# Side-chain replacements in a nanobody modelled against a bacterial DUF6429 protein

The target was a bacterial DUF6429 domain-containing protein, with the sequence: MEYDKDKVDEMTLALMFLVTSKQGDGGKAWRAFDLQTLHRLHAKGWLGEPKSREILVPVTPEGMKKAEELFRKHFQT

The binder was a 120-residue nanobody (VHH), which began as: QVQLQESGGGLVQAGGSLRLSCAASGSSVSSLIMGWYRQAPGKQRELVAHSLTDGSIHYADSVKGRFTISRDNAKNTVYLQMNSLKPEDTAVYYCNAVEEITPLDSDDYWGQGTQVTVSS

Backbone model:
């Protein structure tokens, strides 16, 4: 099935806002999403490296800002 | 177990080109997320190029238009073609492979690295 990967990435990051805890100028989030999406988000500079066997993934400072922006854009009432 | 062996590093003048190779064994590169990272002395390791199994290819901004990642499935090898090299490209370059174990988790593999030195 063909789908819009960039939109999936944005929606995934937006939802990660709910499960991201602040750590320094970045954060950590539960990584319960597919590996391809996580690695695309890493390549976009929003996540740190998704590492084998770790249940948390780093969220970069840019990723923290973008996650909040996308969450507000799509889900704020 | 996936094993990765980099080759093709060396000394090159600014403006020159190199092609790095990453030969894989233990699994087909066609089923792996393949990447090139680099680490310069005193700096953190950074993503250079990324080739995902969904067909996505990404480059760090500092190398866009100069570097190209590619795959040769018949040789089970991934390449990094580096053109228009600059002294700031000097680093140890590492091949990385991510093998999906479940849709949500992976095994990660790294090569030993190959030195690229770009003289001015």

The site comprised the target's helical residues Lys5, Leu35, Gln36, Leu38, His39, Arg40, His42 and Ala43, together with two loop segments, Arg31 to Asp34 and Glu49 to Glu54. Residues are numbered sequentially along each chain, not by an antibody scheme. All structures and binding effects were computed rather than measured, and may be mistaken. Each design was compared with the parent sequence, meaning the best obtained up to that point. The starting nanobody had no reliably modelled binding mode.

1. The replacement H58N, in CDR2, raised the predicted affinity. The model now settled on a defined complex, in which the binder's Asn58 rested against the target's Ala43. The smaller amide may have fitted this part of the helix more easily than an imidazole ring, although there was no dependable earlier structure for comparison. This design became the parent sequence.

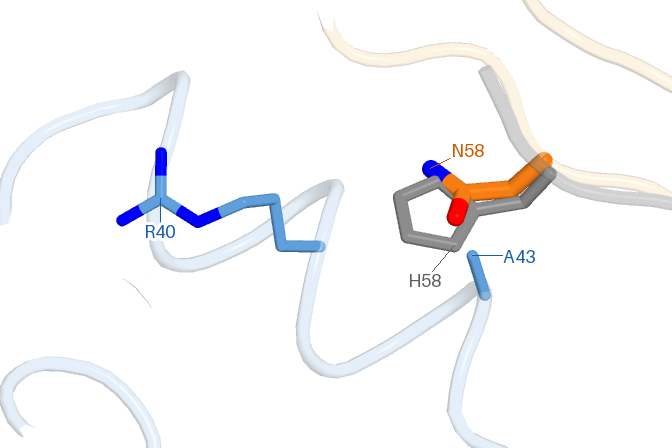
H58N near the target's Arg40 and Ala43, with the old side chain in gray, the new one in orange and target residues in blue. Here and below, any dashes link polar atoms that lie close in one sampled model; the description keeps to bonds found in a majority of the models.

2. With T53F, also in CDR2, predicted binding was essentially unchanged, and the parent sequence was kept. Thr53 had hydrogen-bonded to the target's Gln36 through both backbone and side chain. Phenylalanine kept the backbone bond and substituted packing for the other. The binder's Asp54 gained a backbone bond to Gln36, while its Ile33 and Leu52 lost contact with the target's Gln36 and His39, respectively. Gains and losses apparently cancelled.

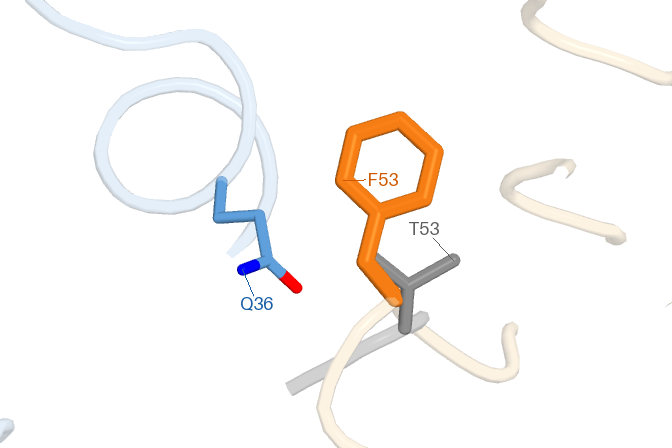
T53F beside the target's Gln36.

3. The CDR3 replacement D108E was computed to be highly unfavorable and was discarded. Asp108 had lain against the target's Ser52 and hydrogen-bonded to its backbone, but with glutamate the nanobody could no longer be placed reliably. Since the charge was conserved, the extra methylene probably carried the carboxylate beyond its partner.

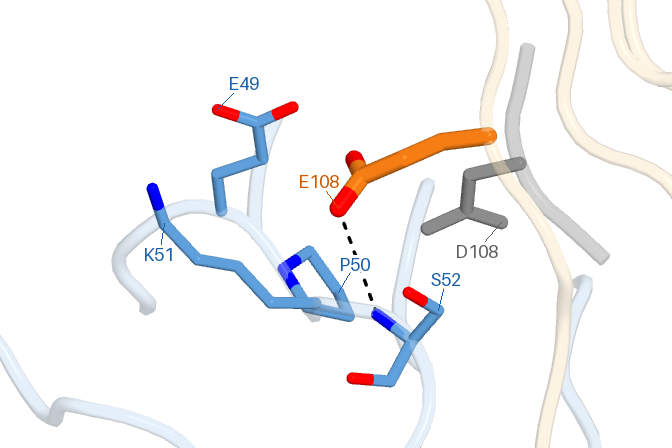
D108E with the target's Glu49 to Ser52.

4. Predicted affinity fell with D105N, in CDR3, so the parent sequence stood. Asp105 had packed against the target's Arg53, formed a salt bridge with it and hydrogen-bonded to its backbone. Asn105 only grazed Ser52 and Arg53, and the binder's Pro103 lost its backbone bond to the target's Leu35. In this background, removing the charge seemed to loosen the loop.

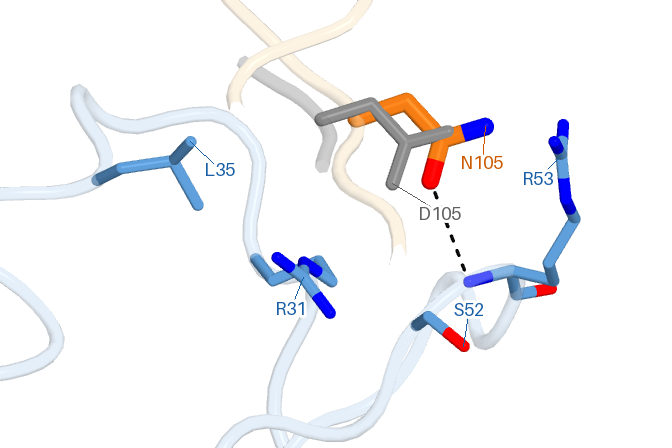
D105N with the target's Arg31, Leu35, Ser52 and Arg53.

5. A design combining L104H, D105N and D108N in CDR3 was predicted to bind much more tightly and became the parent sequence. Leu104 had contacted only the target's Phe33, whereas His104 packed against Ala32 and Phe33 and bonded through its backbone to Arg31. Asn105 lacked the salt bridge but kept the packing on the target's Arg53 and hydrogen-bonded to the backbones of Arg53 and Glu54. Asn108 stayed against the target's Ser52, now bonding to it through its own backbone, while its side chain reached the backbone of Pro50.

The binder's Ile101 also gained packing on Arg53, its Ser106 formed a backbone-to-backbone bond with that residue, and its Arg45 no longer lay near the like-charged Lys51 of the target. Amides can both donate and accept hydrogen bonds, which may have suited the target's exposed loop backbone. No single replacement could be credited, but D105N, unfavorable alone, was evidently acceptable in this company.

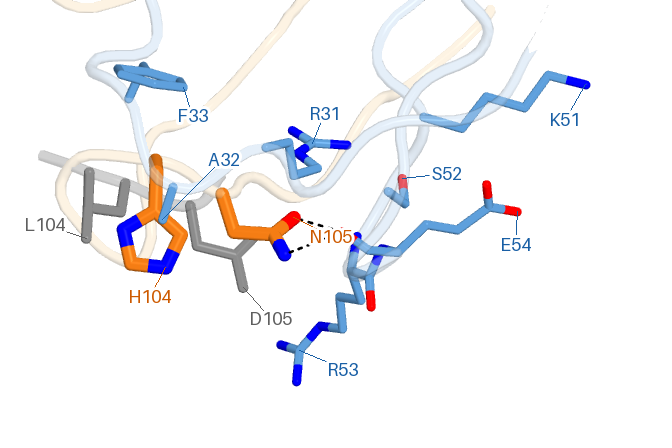
D105N and L104H with the target's Arg31 to Phe33 and Lys51 to Glu54.

6. Together, L52Y, P103Y and N108E were expected to hurt binding severely and were rejected. No credible complex remained. In the parent sequence, Leu52 of CDR2 had packed against the target's Gln36 and His39, Pro103 had paired its backbone with the target's Leu35, and Asn108 had held the target's Pro50 and Ser52. Either tyrosine might have crowded the interface, but glutamate at binder position 108 had already been disruptive alone.

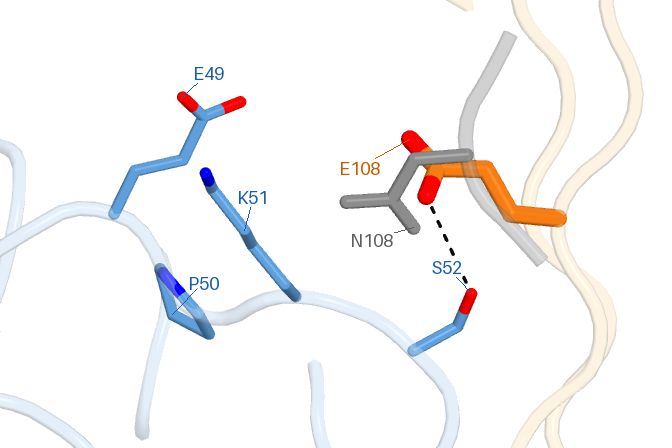
N108E with the target's Glu49 to Ser52.

7. The combination N105D, S106Y and N108E was far inferior by the score and was not retained. The binding mode became uncertain, leaving no support for the bonds from the binder's Asn105, Ser106 and Asn108 to the target's Pro50 to Glu54 segment, or for the packing of Ser106 against the target's Leu35. Aspartate had served at position 105 earlier, so the bulky tyrosine and the recurring glutamate were likelier causes.

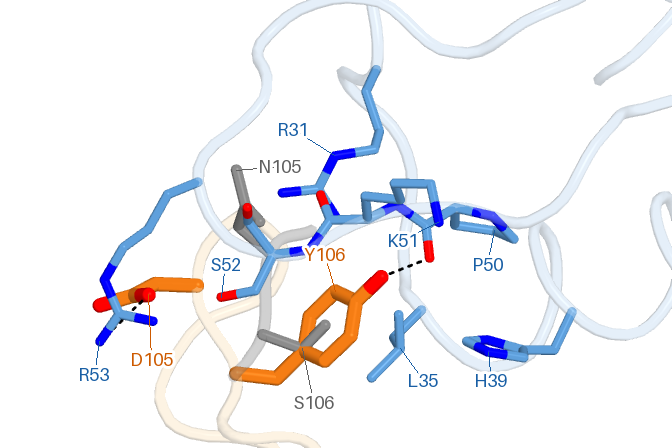
S106Y and N105D with the target's Arg31, Leu35, His39 and Pro50 to Arg53.

8. For L52V, D54E and N105T, predicted affinity dropped sharply, and the design was set aside. No dependable placement was found. Asp54, in CDR2, had made salt bridges with the target's Lys5 and Arg40, as well as packing and backbone bonds with Lys5 and Gln36. Glutamate lengthened this side chain, while valine shortened the binder's Leu52 and threonine removed the amide of its Asn105. Each change altered reach, though their effects could not be separated.

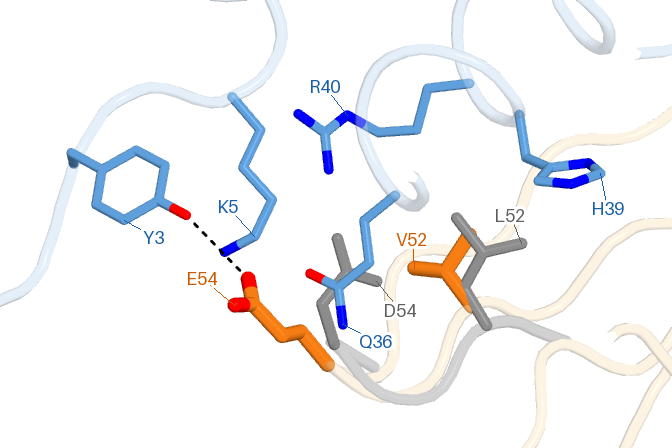
D54E and L52V with the target's Tyr3, Lys5, Gln36, His39 and Arg40.

9. A design carrying V98T, N105R and D107Y, all in CDR3, was predicted to bind far more weakly and was dropped. It had no well-defined complex. Val98 had packed against the target's His39, while Asn105 and Asp107 had engaged the target's Arg53, the latter through a salt bridge. Removing that acid and adding an arginine nearby plausibly turned attraction into repulsion.

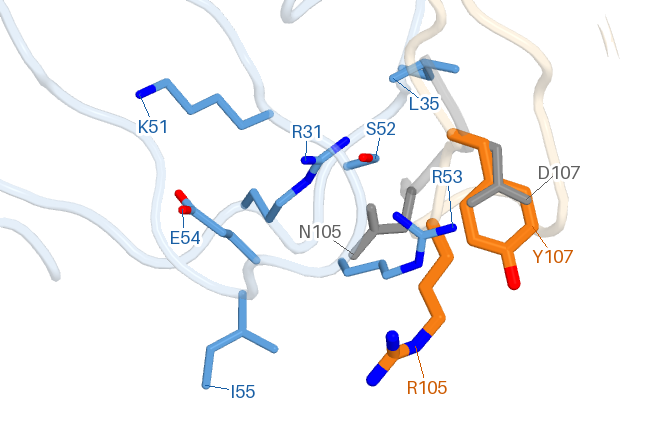
N105R and D107Y with the target's Arg31, Leu35 and Lys51 to Ile55.

10. The single replacement D54S was computed to be strongly unfavorable, leaving the parent sequence in place. The model lost its defined binding mode. Serine could in principle have kept the backbone bonds of Asp54, but not its salt bridges to the target's Lys5 and Arg40, which suggested that the charge helped to anchor CDR2.

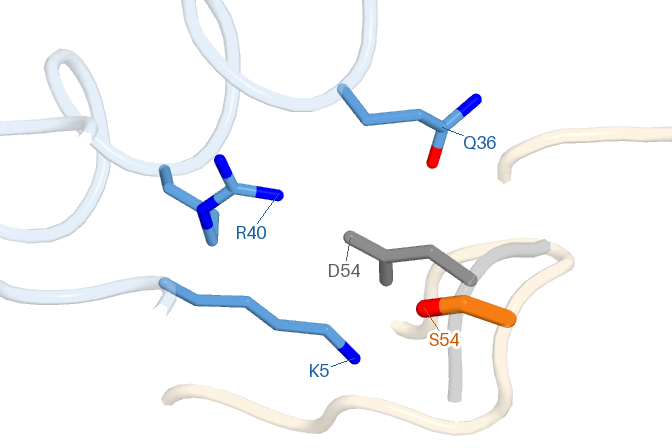
D54S, overlaid on the parent's pose, with the target's Lys5, Gln36 and Arg40.

11. With T53H, N58Y and H104Q, predicted affinity fell steeply, and none was carried forward. His53 packed against the target's Gln36 but made neither of threonine's hydrogen bonds. Tyr58 touched the target's Arg40 as well as Ala43, and Gln104 reproduced the contacts of histidine. The binder's Ile33 and Leu52 lost packing on Gln36 and His39, respectively, as they had without penalty in design 2. The loss of both bonds to Gln36, or the return of a ring to binder position 58, might therefore have mattered more.

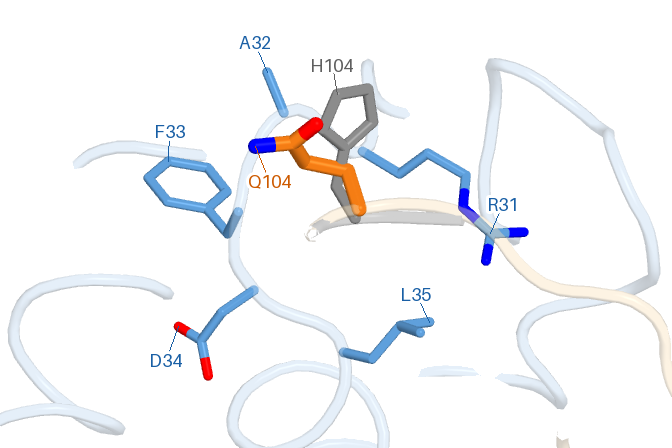
H104Q with the target's Arg31 to Leu35.

12. The CDR2 replacement S56D was about neutral by the score and was not adopted. Ser56 had rested against the target's Arg40, whereas aspartate packed against Lys5 and formed salt bridges with both. However, the binder's Ile33 and Thr53 lost packing and a backbone bond, respectively, to the target's Gln36, and its Leu52 left the target's His39. The added charge pairing seemed only to offset these losses.

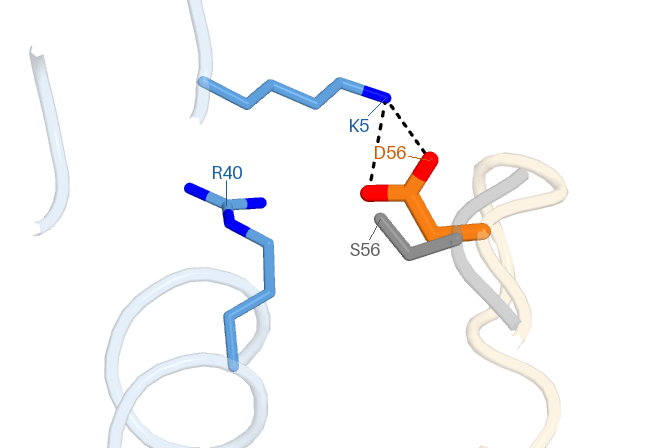
S56D with the target's Lys5 and Arg40.

13. The set H50R, V98I and H104P was expected to hurt considerably and was discarded. The nanobody could not be positioned with confidence. His50, in CDR2, had packed against the target's His39 and Ala43, and Val98 against His39, so larger residues may have crowded the helix. Proline, which has no backbone NH and restricts the chain, might also have disturbed the bond from binder position 104 to the target's Arg31.

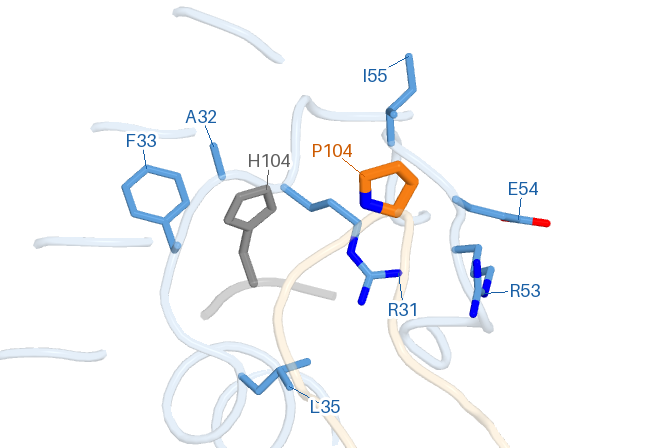
H104P, overlaid on the parent's pose, with the target's Arg31 to Phe33, Leu35 and Arg53 to Ile55.

14. With E100L, in CDR3, the nanobody was predicted to bind much more weakly, and the parent sequence was retained. Leucine packed against the target's Leu35, as glutamate had. The binder's Ser106 lost contact with Leu35, and its Leu52 with the target's His39. These small changes did not explain so large a penalty, but a hydrophobic neighbor clearly did not guarantee that a hydrophobic replacement would suit.

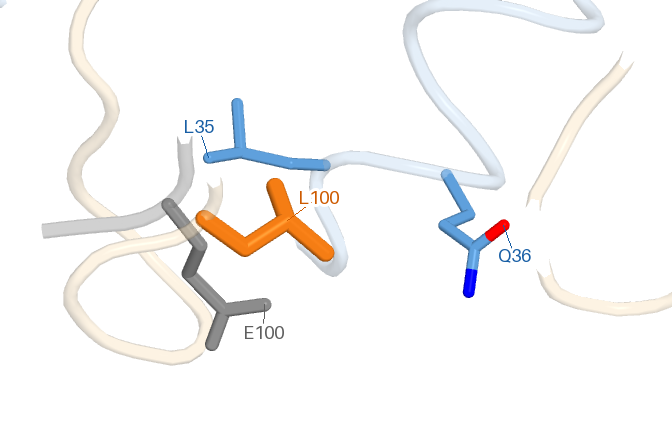
E100L beside the target's Leu35 and Gln36.

15. The CDR1 replacement I33V was markedly inferior by the score and was rejected. Ile33 had packed against the target's Gln36 and His39, whereas valine, one carbon smaller, made only glancing contact with Gln36. The full length of isoleucine was apparently needed to reach the helix.

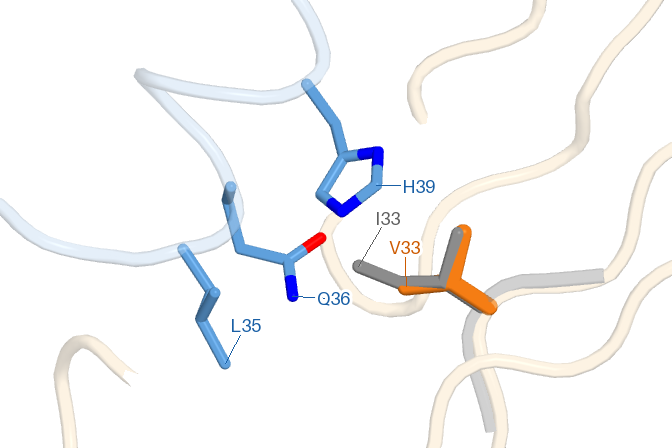
I33V with the target's Leu35, Gln36 and His39.

16. Predicted affinity fell greatly with L52R, which was not kept. The packing of the binder's Leu52 against the target's Gln36 and His39 gave way to an uncertain binding mode. A long, positively charged side chain was probably ill suited to a compact contact near the target's Arg40.

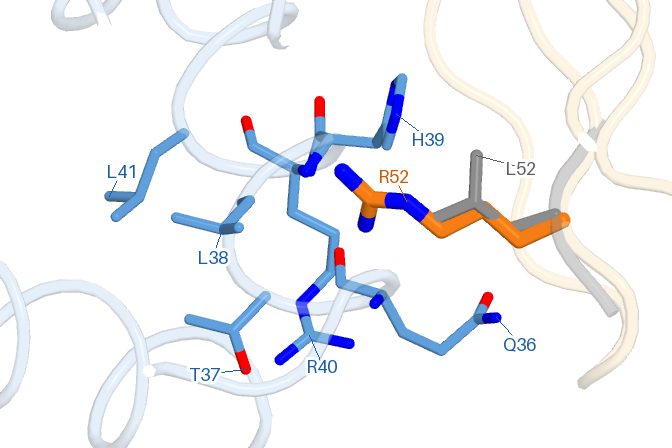
L52R, overlaid on the parent's pose, with the target's Gln36 to Leu41.

17. The combination D54Y, E100L and N105R was computed to be very unfavorable and was abandoned. No reliable complex emerged. Tyrosine removed the acid that had paired with the target's Lys5 and Arg40, leucine repeated a replacement already damaging alone, and arginine put a positive charge where the binder had met the target's Arg53. Any of these might have contributed.

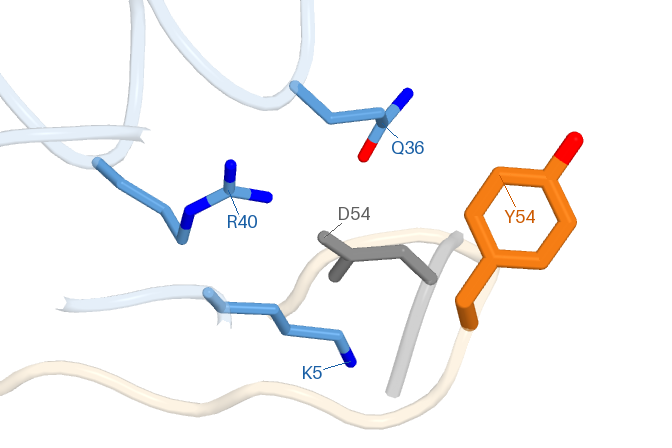
D54Y, overlaid on the parent's pose, with the target's Lys5, Gln36 and Arg40.

18. With E100Q, predicted affinity rose, and the replacement was carried forward. Glutamine packed against the target's Leu35 as glutamate had, and the binder's Ser106 lost its contact there, so the contacts did not account for the gain. Taken with E100L, the result suggested a preference for a polar but uncharged side chain of glutamate's shape.

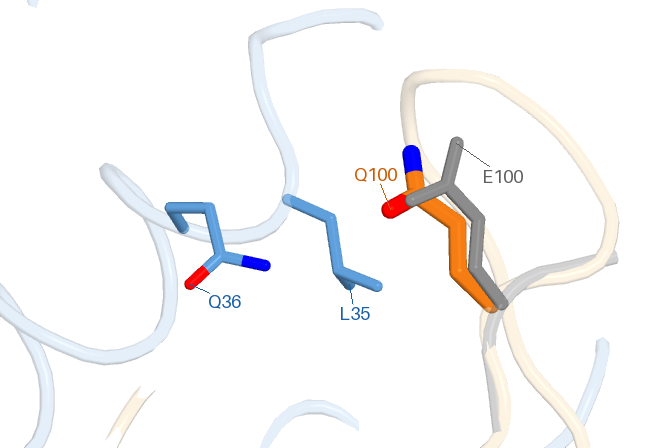
E100Q beside the target's Leu35 and Gln36.

Design 18 was the best overall. It carried H58N, E100Q, L104H, D105N and D108N, had a confidently modelled interface, and was predicted to bind far more tightly than the starting nanobody. Its sequence was: QVQLQESGGGLVQAGGSLRLSCAASGSSVSSLIMGWYRQAPGKQRELVAHSLTDGSINYADSVKGRFTISRDNAKNTVYLQMNSLKPEDTAVYYCNAVEQITPHNSDNYWGQGTQVTVSS

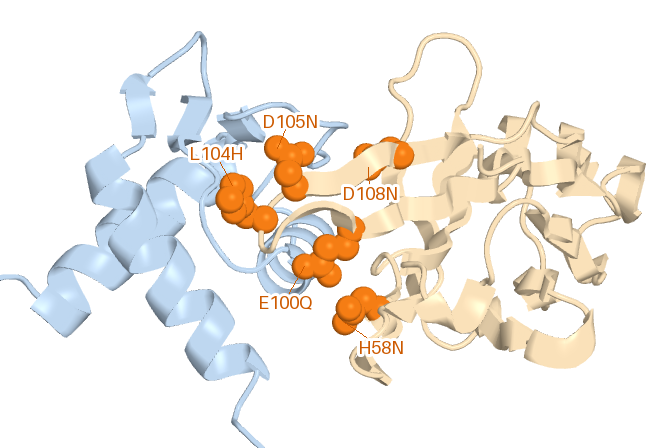
The final complex, with the target in pale blue, the binder in pale orange and side chains that differ from the start as orange spheres.

Against the target's helical face, the predictions favored closely sized side chains. The binder's Ile33 and Leu52 covered Gln36 and His39, its His50 and Val98 also met His39, and its Asn58 lay against Ala43. Aspartate was favored at binder position 54, facing the target's Lys5 and Arg40, and glutamine at position 100, beside the target's Leu35. The binder's Thr53 hydrogen-bonded to Gln36 but could be exchanged for phenylalanine. The framework residues Tyr37, Leu47 and Trp110, which were never varied, contacted the target's His42, Ala43 and Glu49.

Against the target's loops, the predictions favored a CDR3 rich in hydrogen bonds involving the backbone. The binder's His104, Asn105 and Asn108, introduced together, engaged the target's Arg31 to Phe33 and Pro50 to Glu54. Its Pro103 paired with Leu35, while its Ile101, Ser106 and Asp107 gathered around Arg53. On the binder, the predictions argued against glutamate at 108, leucine at 100, valine at 33, arginine at 52 and loss of the acid at 54. Arginine at 105 also appeared unsuitable, although it was tested only in combination.